# Side-chain changes in a nanobody designed against an HPt domain-containing protein

The target was an HPt domain-containing protein from Flavobacteriales.

Target sequence: MEMHPRFDQYDAIFGDDPQAYQEFLEALEATLIKSKRNLLEAAAAQDWNVISATRHSLKPTMTLLGAEPVNDLLHQWRPSMSALDPSALDAMLSLVLDAIADKKAKTA

Starting nanobody, numbered sequentially rather than by an antibody scheme: QVQLVESGGGLVQAGGSLRLSCAASGFTLSGFIPWWYRQAPGKEREWVAAIMAGMDITWYADSVKGRFTISRDNAKNTVYLQMNSLKPEDTAVYYCNVRGFVRGGRYYNYWGQGTQVTVSA

Predicted structure:
């Protein structure tokens, strides 16, 4: 079980525009911090409307980063479960945020 | 066939507003990252705004922050640029660009033909 966020697809998308890339990475980081908080709170409250909306919002970005384990975990969460354990999600999203911070530092 | 068509350009006085549209055909925008670029006479083309699907992440060049807003309507397969508080230095040909990856990993990078925006003093 290995998740190593990758930026090769975003590198191709942003190409020769390092200023746009830096602004994107800053916006991505800020947005993902908020999404992580909202998702962990929704899991604790079993708020399935928020869980479903946030999972849809994250999916394209997690796919482009190669962070499919996040998508897989969120897809496995179901209303029939008596409790949700957010610890794996917290760890995975923290790894993605760490990778974004590292990418920002390397391209600054 | 794949096509991006910009519209909504024209002549406007400084302080005015315009809304540009970029209609996509031959492919579905929802998987791509739309960009607006502009090119003034004698200058290199520069990015202006972009929007990423999913998390509604938008980002803007410093020169247009607070004045321009990019949006998309996936049902209409269209990207918009709302331009407010226009200045003479915004005068340029505005281009829509979409780029990204589809399932299977193939990279696409498409440009429109451009629409002229002229802001008079």

All structures and outcomes below were computed, and none has been tested experimentally.

## Step 1. G31D

The change G31D, in the binder's CDR1, underperformed the starting design in silico. Gly31 had made no consistent contact with the target, and the Asp31 variant could not be placed reliably. Glycine allows backbone angles that other residues resist, so the cost may have lain in loop shape. The starting design remained the incumbent.

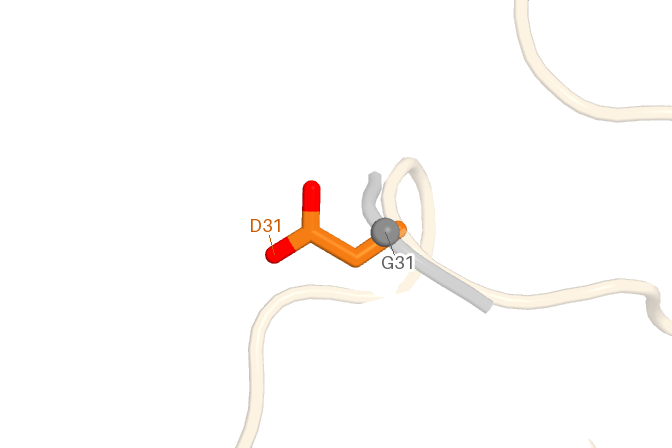
G31D, with no target residue near enough to draw; in all close-ups the old side chain is gray, the new one orange and any target residues blue. Dashes in these pictures mark polar contacts in a single prediction; the discussion ignores those that don't recur across predictions.

## Step 2. R99I

R99I, in CDR3, was predicted to weaken binding greatly and was discarded. The binder's Arg99 had rested against target Ile13 and hydrogen-bonded to its backbone. With isoleucine, no dependable binding orientation emerged. This shorter, nonpolar side chain cannot form that hydrogen bond, which probably helped anchor the loop.

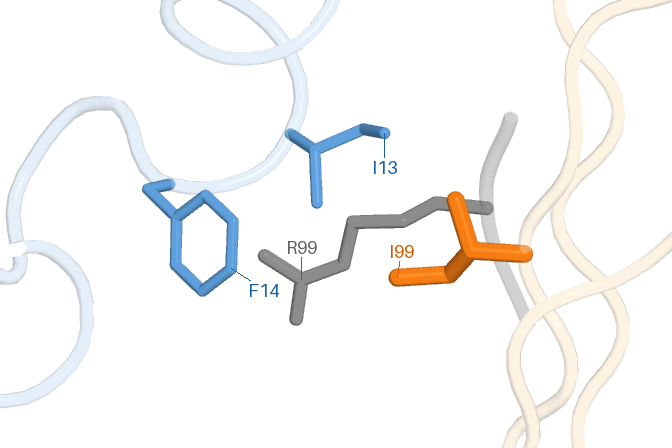
R99I with target Ile13 and Phe14.

## Step 3. W35V and M55S

Together, W35V in CDR1 and M55S in CDR2 were computed to be highly unfavorable. The binder's Trp35 had covered target Phe14 and Ala20, while its Met55 lay against target Thr31, Ser57, Leu58 and Thr61. The variant's placement was uncertain. Both changes removed nonpolar bulk, a plausible cause, but their effects could not be separated. Neither was kept.

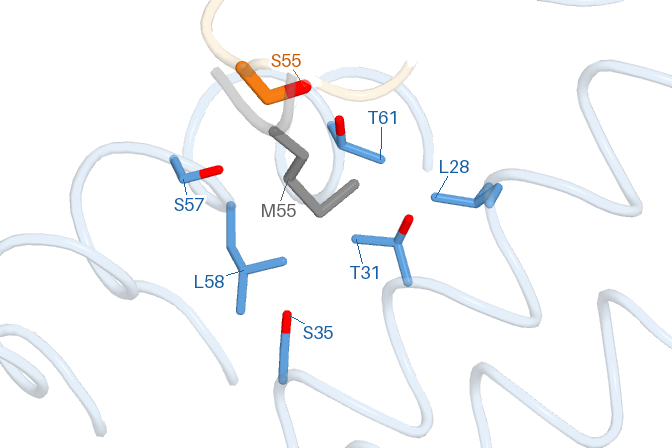
M55S with target Leu28, Thr31, Ser35, Ser57, Leu58 and Thr61.

## Step 4. M52I

With M52I in CDR2, predicted binding was reduced, and the incumbent stood. Ile52 touched target Tyr10 and Phe24 just as methionine had, and the binder's Trp59 gained a contact with target Glu23. These contacts did not explain the decline. Isoleucine branches next to the backbone, which may have fitted this site poorly.

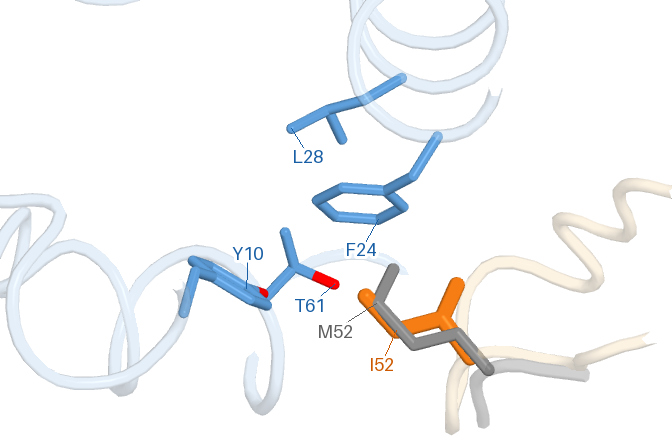
M52I with target Tyr10, Phe24, Leu28 and Thr61.

## Step 5. I57F

The CDR2 change I57F was predicted to destabilize the complex and was dropped. The binder's Ile57 had sat against a helical patch formed by target Phe24, Ala27, Leu28 and Thr31. The phenylalanine variant had no well-defined position on the target, suggesting that a rigid aromatic ring was too large for the space.

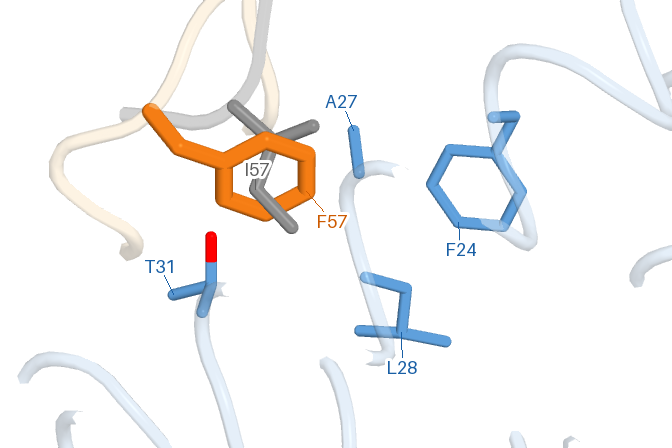
I57F with target Phe24, Ala27, Leu28 and Thr31.

## Step 6. S30D

S30D, in CDR1, outperformed the incumbent in silico and was carried forward. Neither serine nor aspartate at this position touched the target consistently, so direct contacts offered no explanation. An effect of the added negative charge on the loop was possible but unproven.

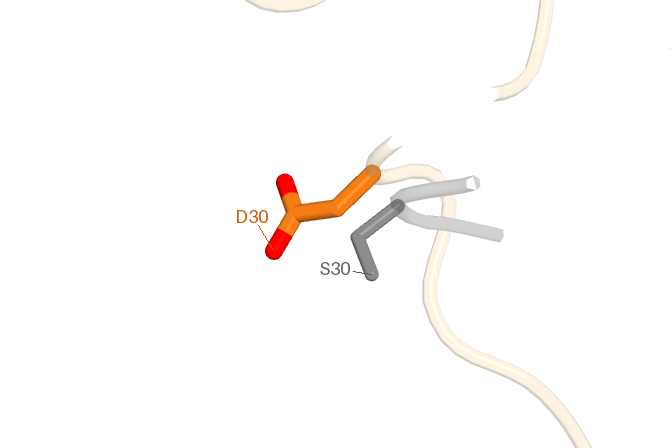
S30D, with no target residue near enough to draw.

## Step 7. G31D

G31D, now made beside Asp30, was computed to be unfavorable and was not retained. Like glycine, Asp31 formed no lasting contact with the target. The binder gained contacts elsewhere, from Trp47 to target Glu23 and from Met55 to target Ser57, yet fared worse. As in step 1, a loop preference for glycine was a possible cause.

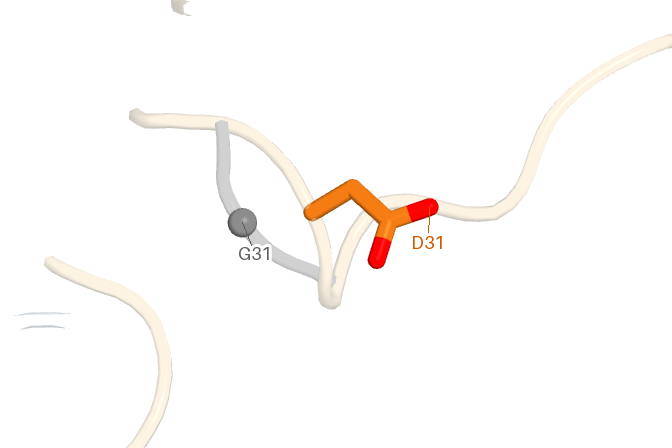
G31D, with no target residue close enough to appear.

## Step 8. G100S

For G100S, in CDR3, predicted binding was sharply reduced, and the incumbent was kept. The binder's Gly100 had only grazed target Ile13, and serine had no persistent contact. The binder also lost the contacts of Met52 with target Thr61 and of Trp59 with target Ala20. These distant losses suggested that even a small side chain here altered the loop and shifted the binder's seating.

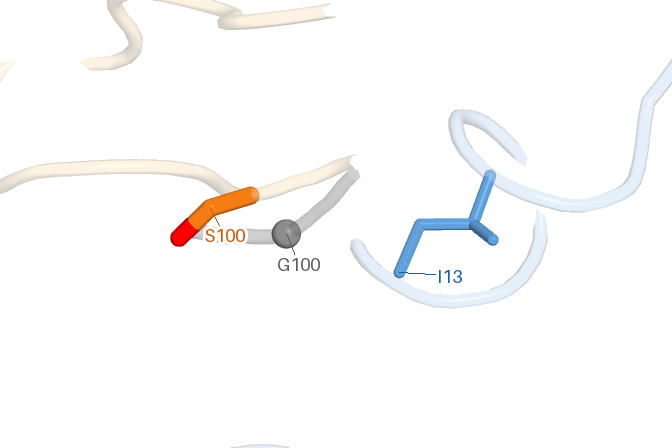
G100S with target Ile13.

## Step 9. Y107L

The CDR3 change Y107L underperformed in silico and was set aside. The binder's Tyr107 had leaned on target Ile13. Leucine reached both Ile13 and target Ala12, but the binder's Trp59 lost contact with target Ala20. Touching an extra residue was therefore no advantage, and the flat ring may have supported the interface better.

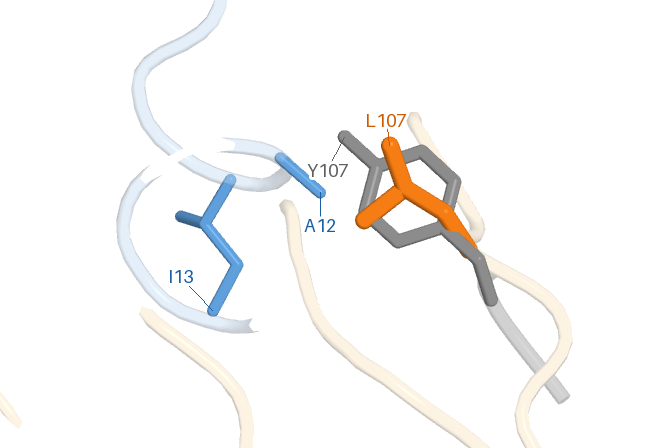
Y107L with target Ala12 and Ile13.

## Step 10. M52L

M52L, in CDR2, was predicted to strengthen binding, and the variant became the incumbent. In the preceding incumbent, Met52 had touched target Tyr10, Phe24 and Thr61. Leucine kept only the last two, and the binder's Met55 lost target Leu32, so added contacts did not account for the gain. Leucine is less flexible than methionine and branches farther from the backbone than the isoleucine of step 4, which may have given a better fit.

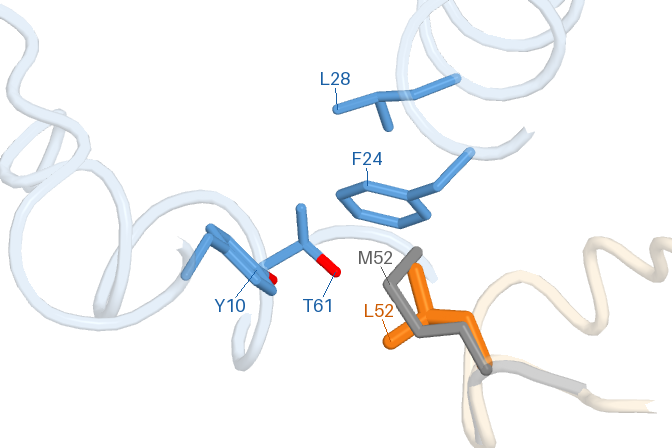
M52L with target Tyr10, Phe24, Leu28 and Thr61.

## Step 11. I33Q and F101Y

The combination of I33Q in CDR1 and F101Y in CDR3 was predicted to destabilize the complex severely. The binder's Ile33 had contacted target Phe14, and its Phe101 had nestled among target Gln9, Ala12, Ile13 and Leu64. No trustworthy arrangement was found for the variant. Both changes put polar groups at largely nonpolar sites, so either could have been responsible. The pair was discarded.

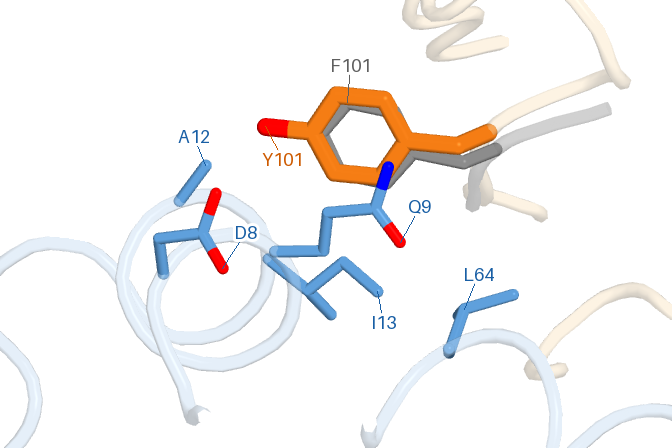
F101Y, laid onto the earlier design's pose, with target Asp8, Gln9, Ala12, Ile13 and Leu64.

## Step 12. G54A

G54A, in CDR2, was computed to be unfavorable, leaving the incumbent in place. Alanine preserved the hydrogen bond from the binder's backbone to target Ser57 and added a contact with target Pro60. The binder's Trp47 also gained packing against target Asp17. The contacts did not explain the outcome, although the added methyl group may have strained a turn suited to glycine.

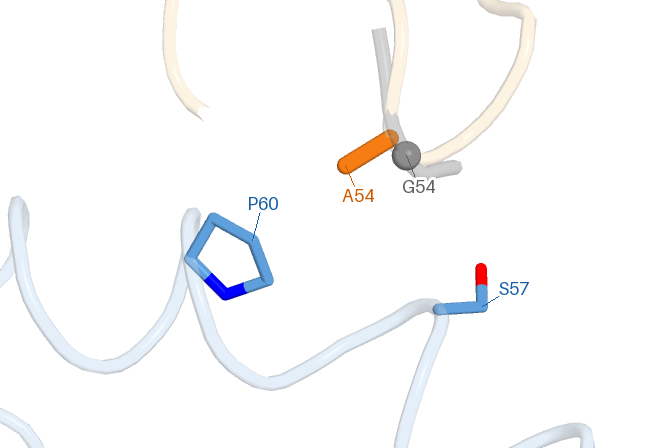
G54A with target Ser57 and Pro60.

## Step 13. I57V and T58I

With I57V and T58I, both in CDR2, predicted binding was improved, and both were carried forward. The smaller Val57 kept isoleucine's contacts with target Ala27, Leu28 and Thr31. The binder's Thr58 had not engaged the target consistently, whereas Ile58 brushed target Ala27, and the binder's Met55 regained target Leu32. The loop may have settled more snugly against the helix, but neither change could be credited alone.

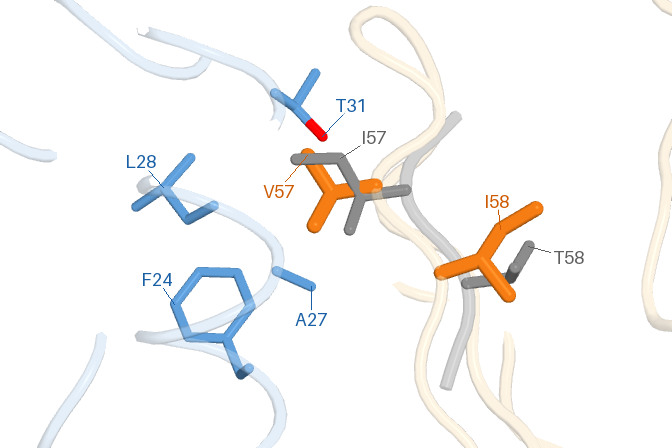
I57V and T58I with target Phe24, Ala27, Leu28 and Thr31.

## Step 14. G31D and Y107L

G31D in CDR1 with Y107L in CDR3 underperformed the incumbent by a wide margin in silico, and neither was adopted. Asp31 lacked glycine's faint contact with target Pro60, while Leu107 again touched target Ala12 as well as Ile13. The binder's Trp47 lost its hydrogen bond to target Asp17. Each change had been unfavorable alone in earlier designs, so both probably contributed.

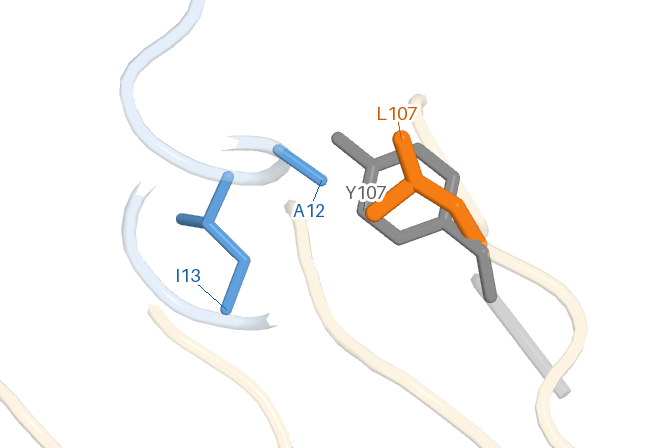
Y107L with target Ala12 and Ile13.

## Step 15. F101M and Y107K

Two CDR3 changes, F101M and Y107K, were together predicted to weaken binding substantially. Met101 retained target Gln9 and Ile13 but lost phenylalanine's contacts with Ala12 and Leu64. Lys107 left target Ile13 for Ala12, touching it and hydrogen-bonding to its backbone. The bond from binder Trp47 to target Asp17 disappeared. The new hydrogen bond apparently could not offset the replacement of two rings with flexible chains, and the incumbent stood.

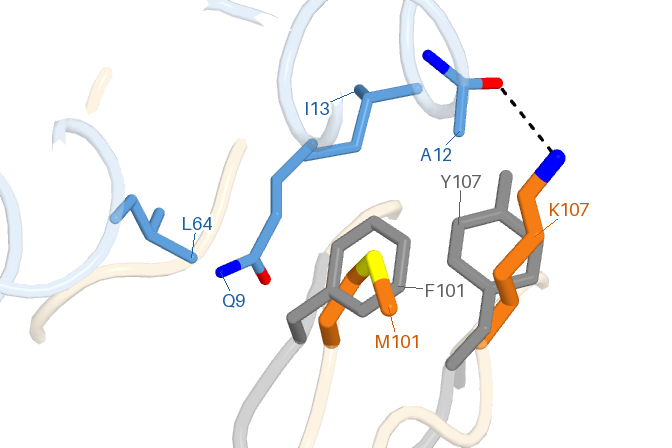
F101M and Y107K with target Gln9, Ala12, Ile13 and Leu64.

## Step 16. D56G

D56G, in CDR2, was computed to be strongly unfavorable and was not kept. Neither residue at binder position 56 had a stable target contact, but the binder's Leu52 lost its packing against target Phe24. Aspartate may have held the loop in shape, with glycine leaving it too mobile to present its nonpolar side chains.

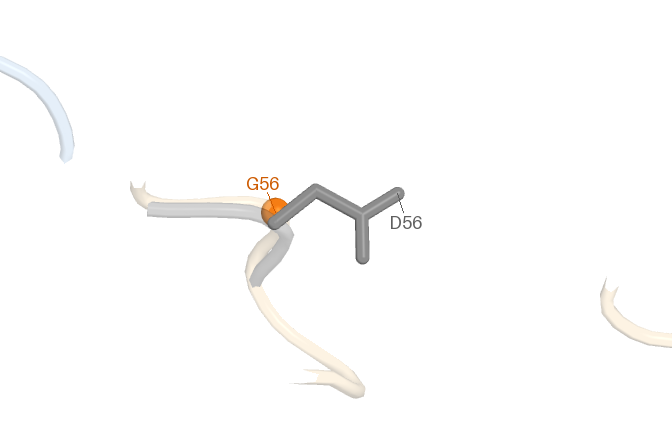
D56G, with no target residue near enough to draw.

## Step 17. L52E and G54D

When L52E and G54D were combined in CDR2, predicted binding was greatly reduced. The binder's Leu52 had lain against target Phe24 and Thr61, and its Gly54 had lightly touched target Ser57. The variant could not be positioned with confidence. Burying glutamate at a nonpolar site is costly, and position 54 had already disfavored alanine, so either change may have done harm. Both were dropped.

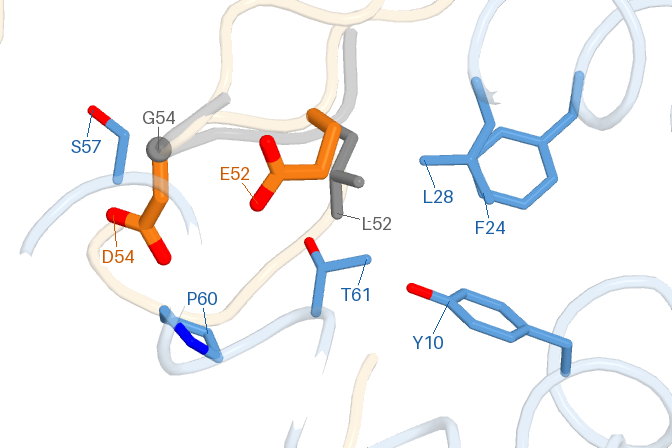
L52E and G54D with target Tyr10, Phe24, Leu28, Ser57, Pro60 and Thr61.

## Step 18. V57F and F101H

V57F in CDR2 and F101H in CDR3 were jointly predicted to destabilize the complex markedly, and the incumbent was retained. The binder's Val57 had fitted against target Ala27, Leu28 and Thr31, and its Phe101 against target Gln9, Ala12, Ile13 and Leu64. The variant's binding mode was unresolved. Phe57 had been unfavorable alone in step 5, and the smaller, more polar histidine may have added to the cost.

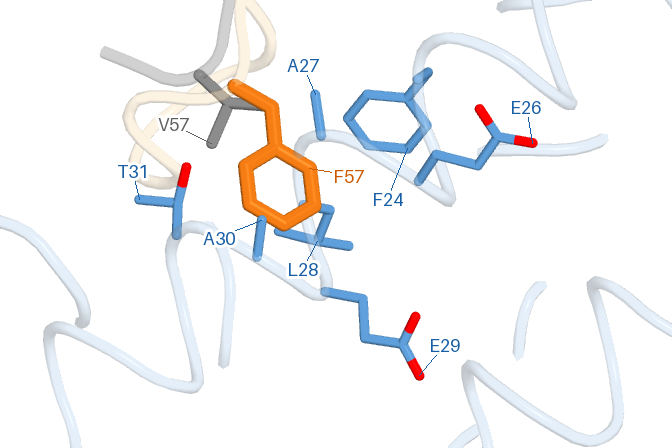
V57F, laid onto the earlier design's pose, with target Phe24, Glu26, Ala27, Leu28, Glu29, Ala30 and Thr31.

## The final design

The best design, from step 13, carried S30D, M52L, I57V and T58I. It far outperformed the starting design in silico, and its interface was predicted with confidence.

Final sequence: QVQLVESGGGLVQAGGSLRLSCAASGFTLDGFIPWWYRQAPGKEREWVAAILAGMDVIWYADSVKGRFTISRDNAKNTVYLQMNSLKPEDTAVYYCNVRGFVRGGRYYNYWGQGTQVTVSA

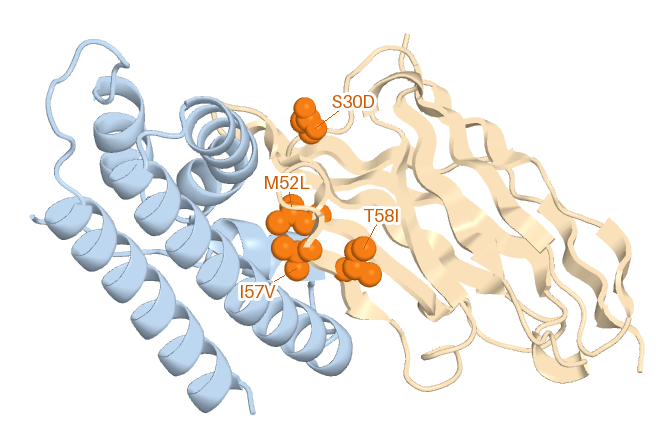
The whole final complex, with the target pale blue, the binder pale orange and the side chains that differ from the start as orange spheres.

## What the predictions favored

The predictions favored nonpolar side chains of well-matched shape on the target's helices. Against target Phe24 and Thr61, binder position 52 did best with leucine. Position 57 suited compact valine or isoleucine against target Ala27, Leu28 and Thr31, with valine tested only alongside Ile58. The binder's Met55 spanned target Leu28, Thr31, Leu32, Leu58 and Thr61 and formed a backbone hydrogen bond with target Ser57.

Around target Ile13, the predictions favored the binder's Arg99, which hydrogen-bonded to the backbone, and its aromatic Phe101 and Tyr107. The binder's Ile33, Trp35 and Trp59 covered target Phe14. Evidence for positions 33, 35, 55 and 101 came only from paired changes, and position 59 was never varied.

In the framework, binder Trp47 hydrogen-bonded to target Asp17, and binder Lys65 formed a salt bridge with target Glu23. Like charges remained close between binder Asp62 and target Glu23, and between binder Arg103 and target Lys59. None of these binder positions was tested.

Residues with little direct contact also mattered: the predictions favored aspartate at binder positions 30 and 56 and glycine at 31, 54 and 100. They argued against replacing those glycines, placing isoleucine at 52 or 99 or phenylalanine at 57, and, less certainly, putting polar groups into the nonpolar contacts.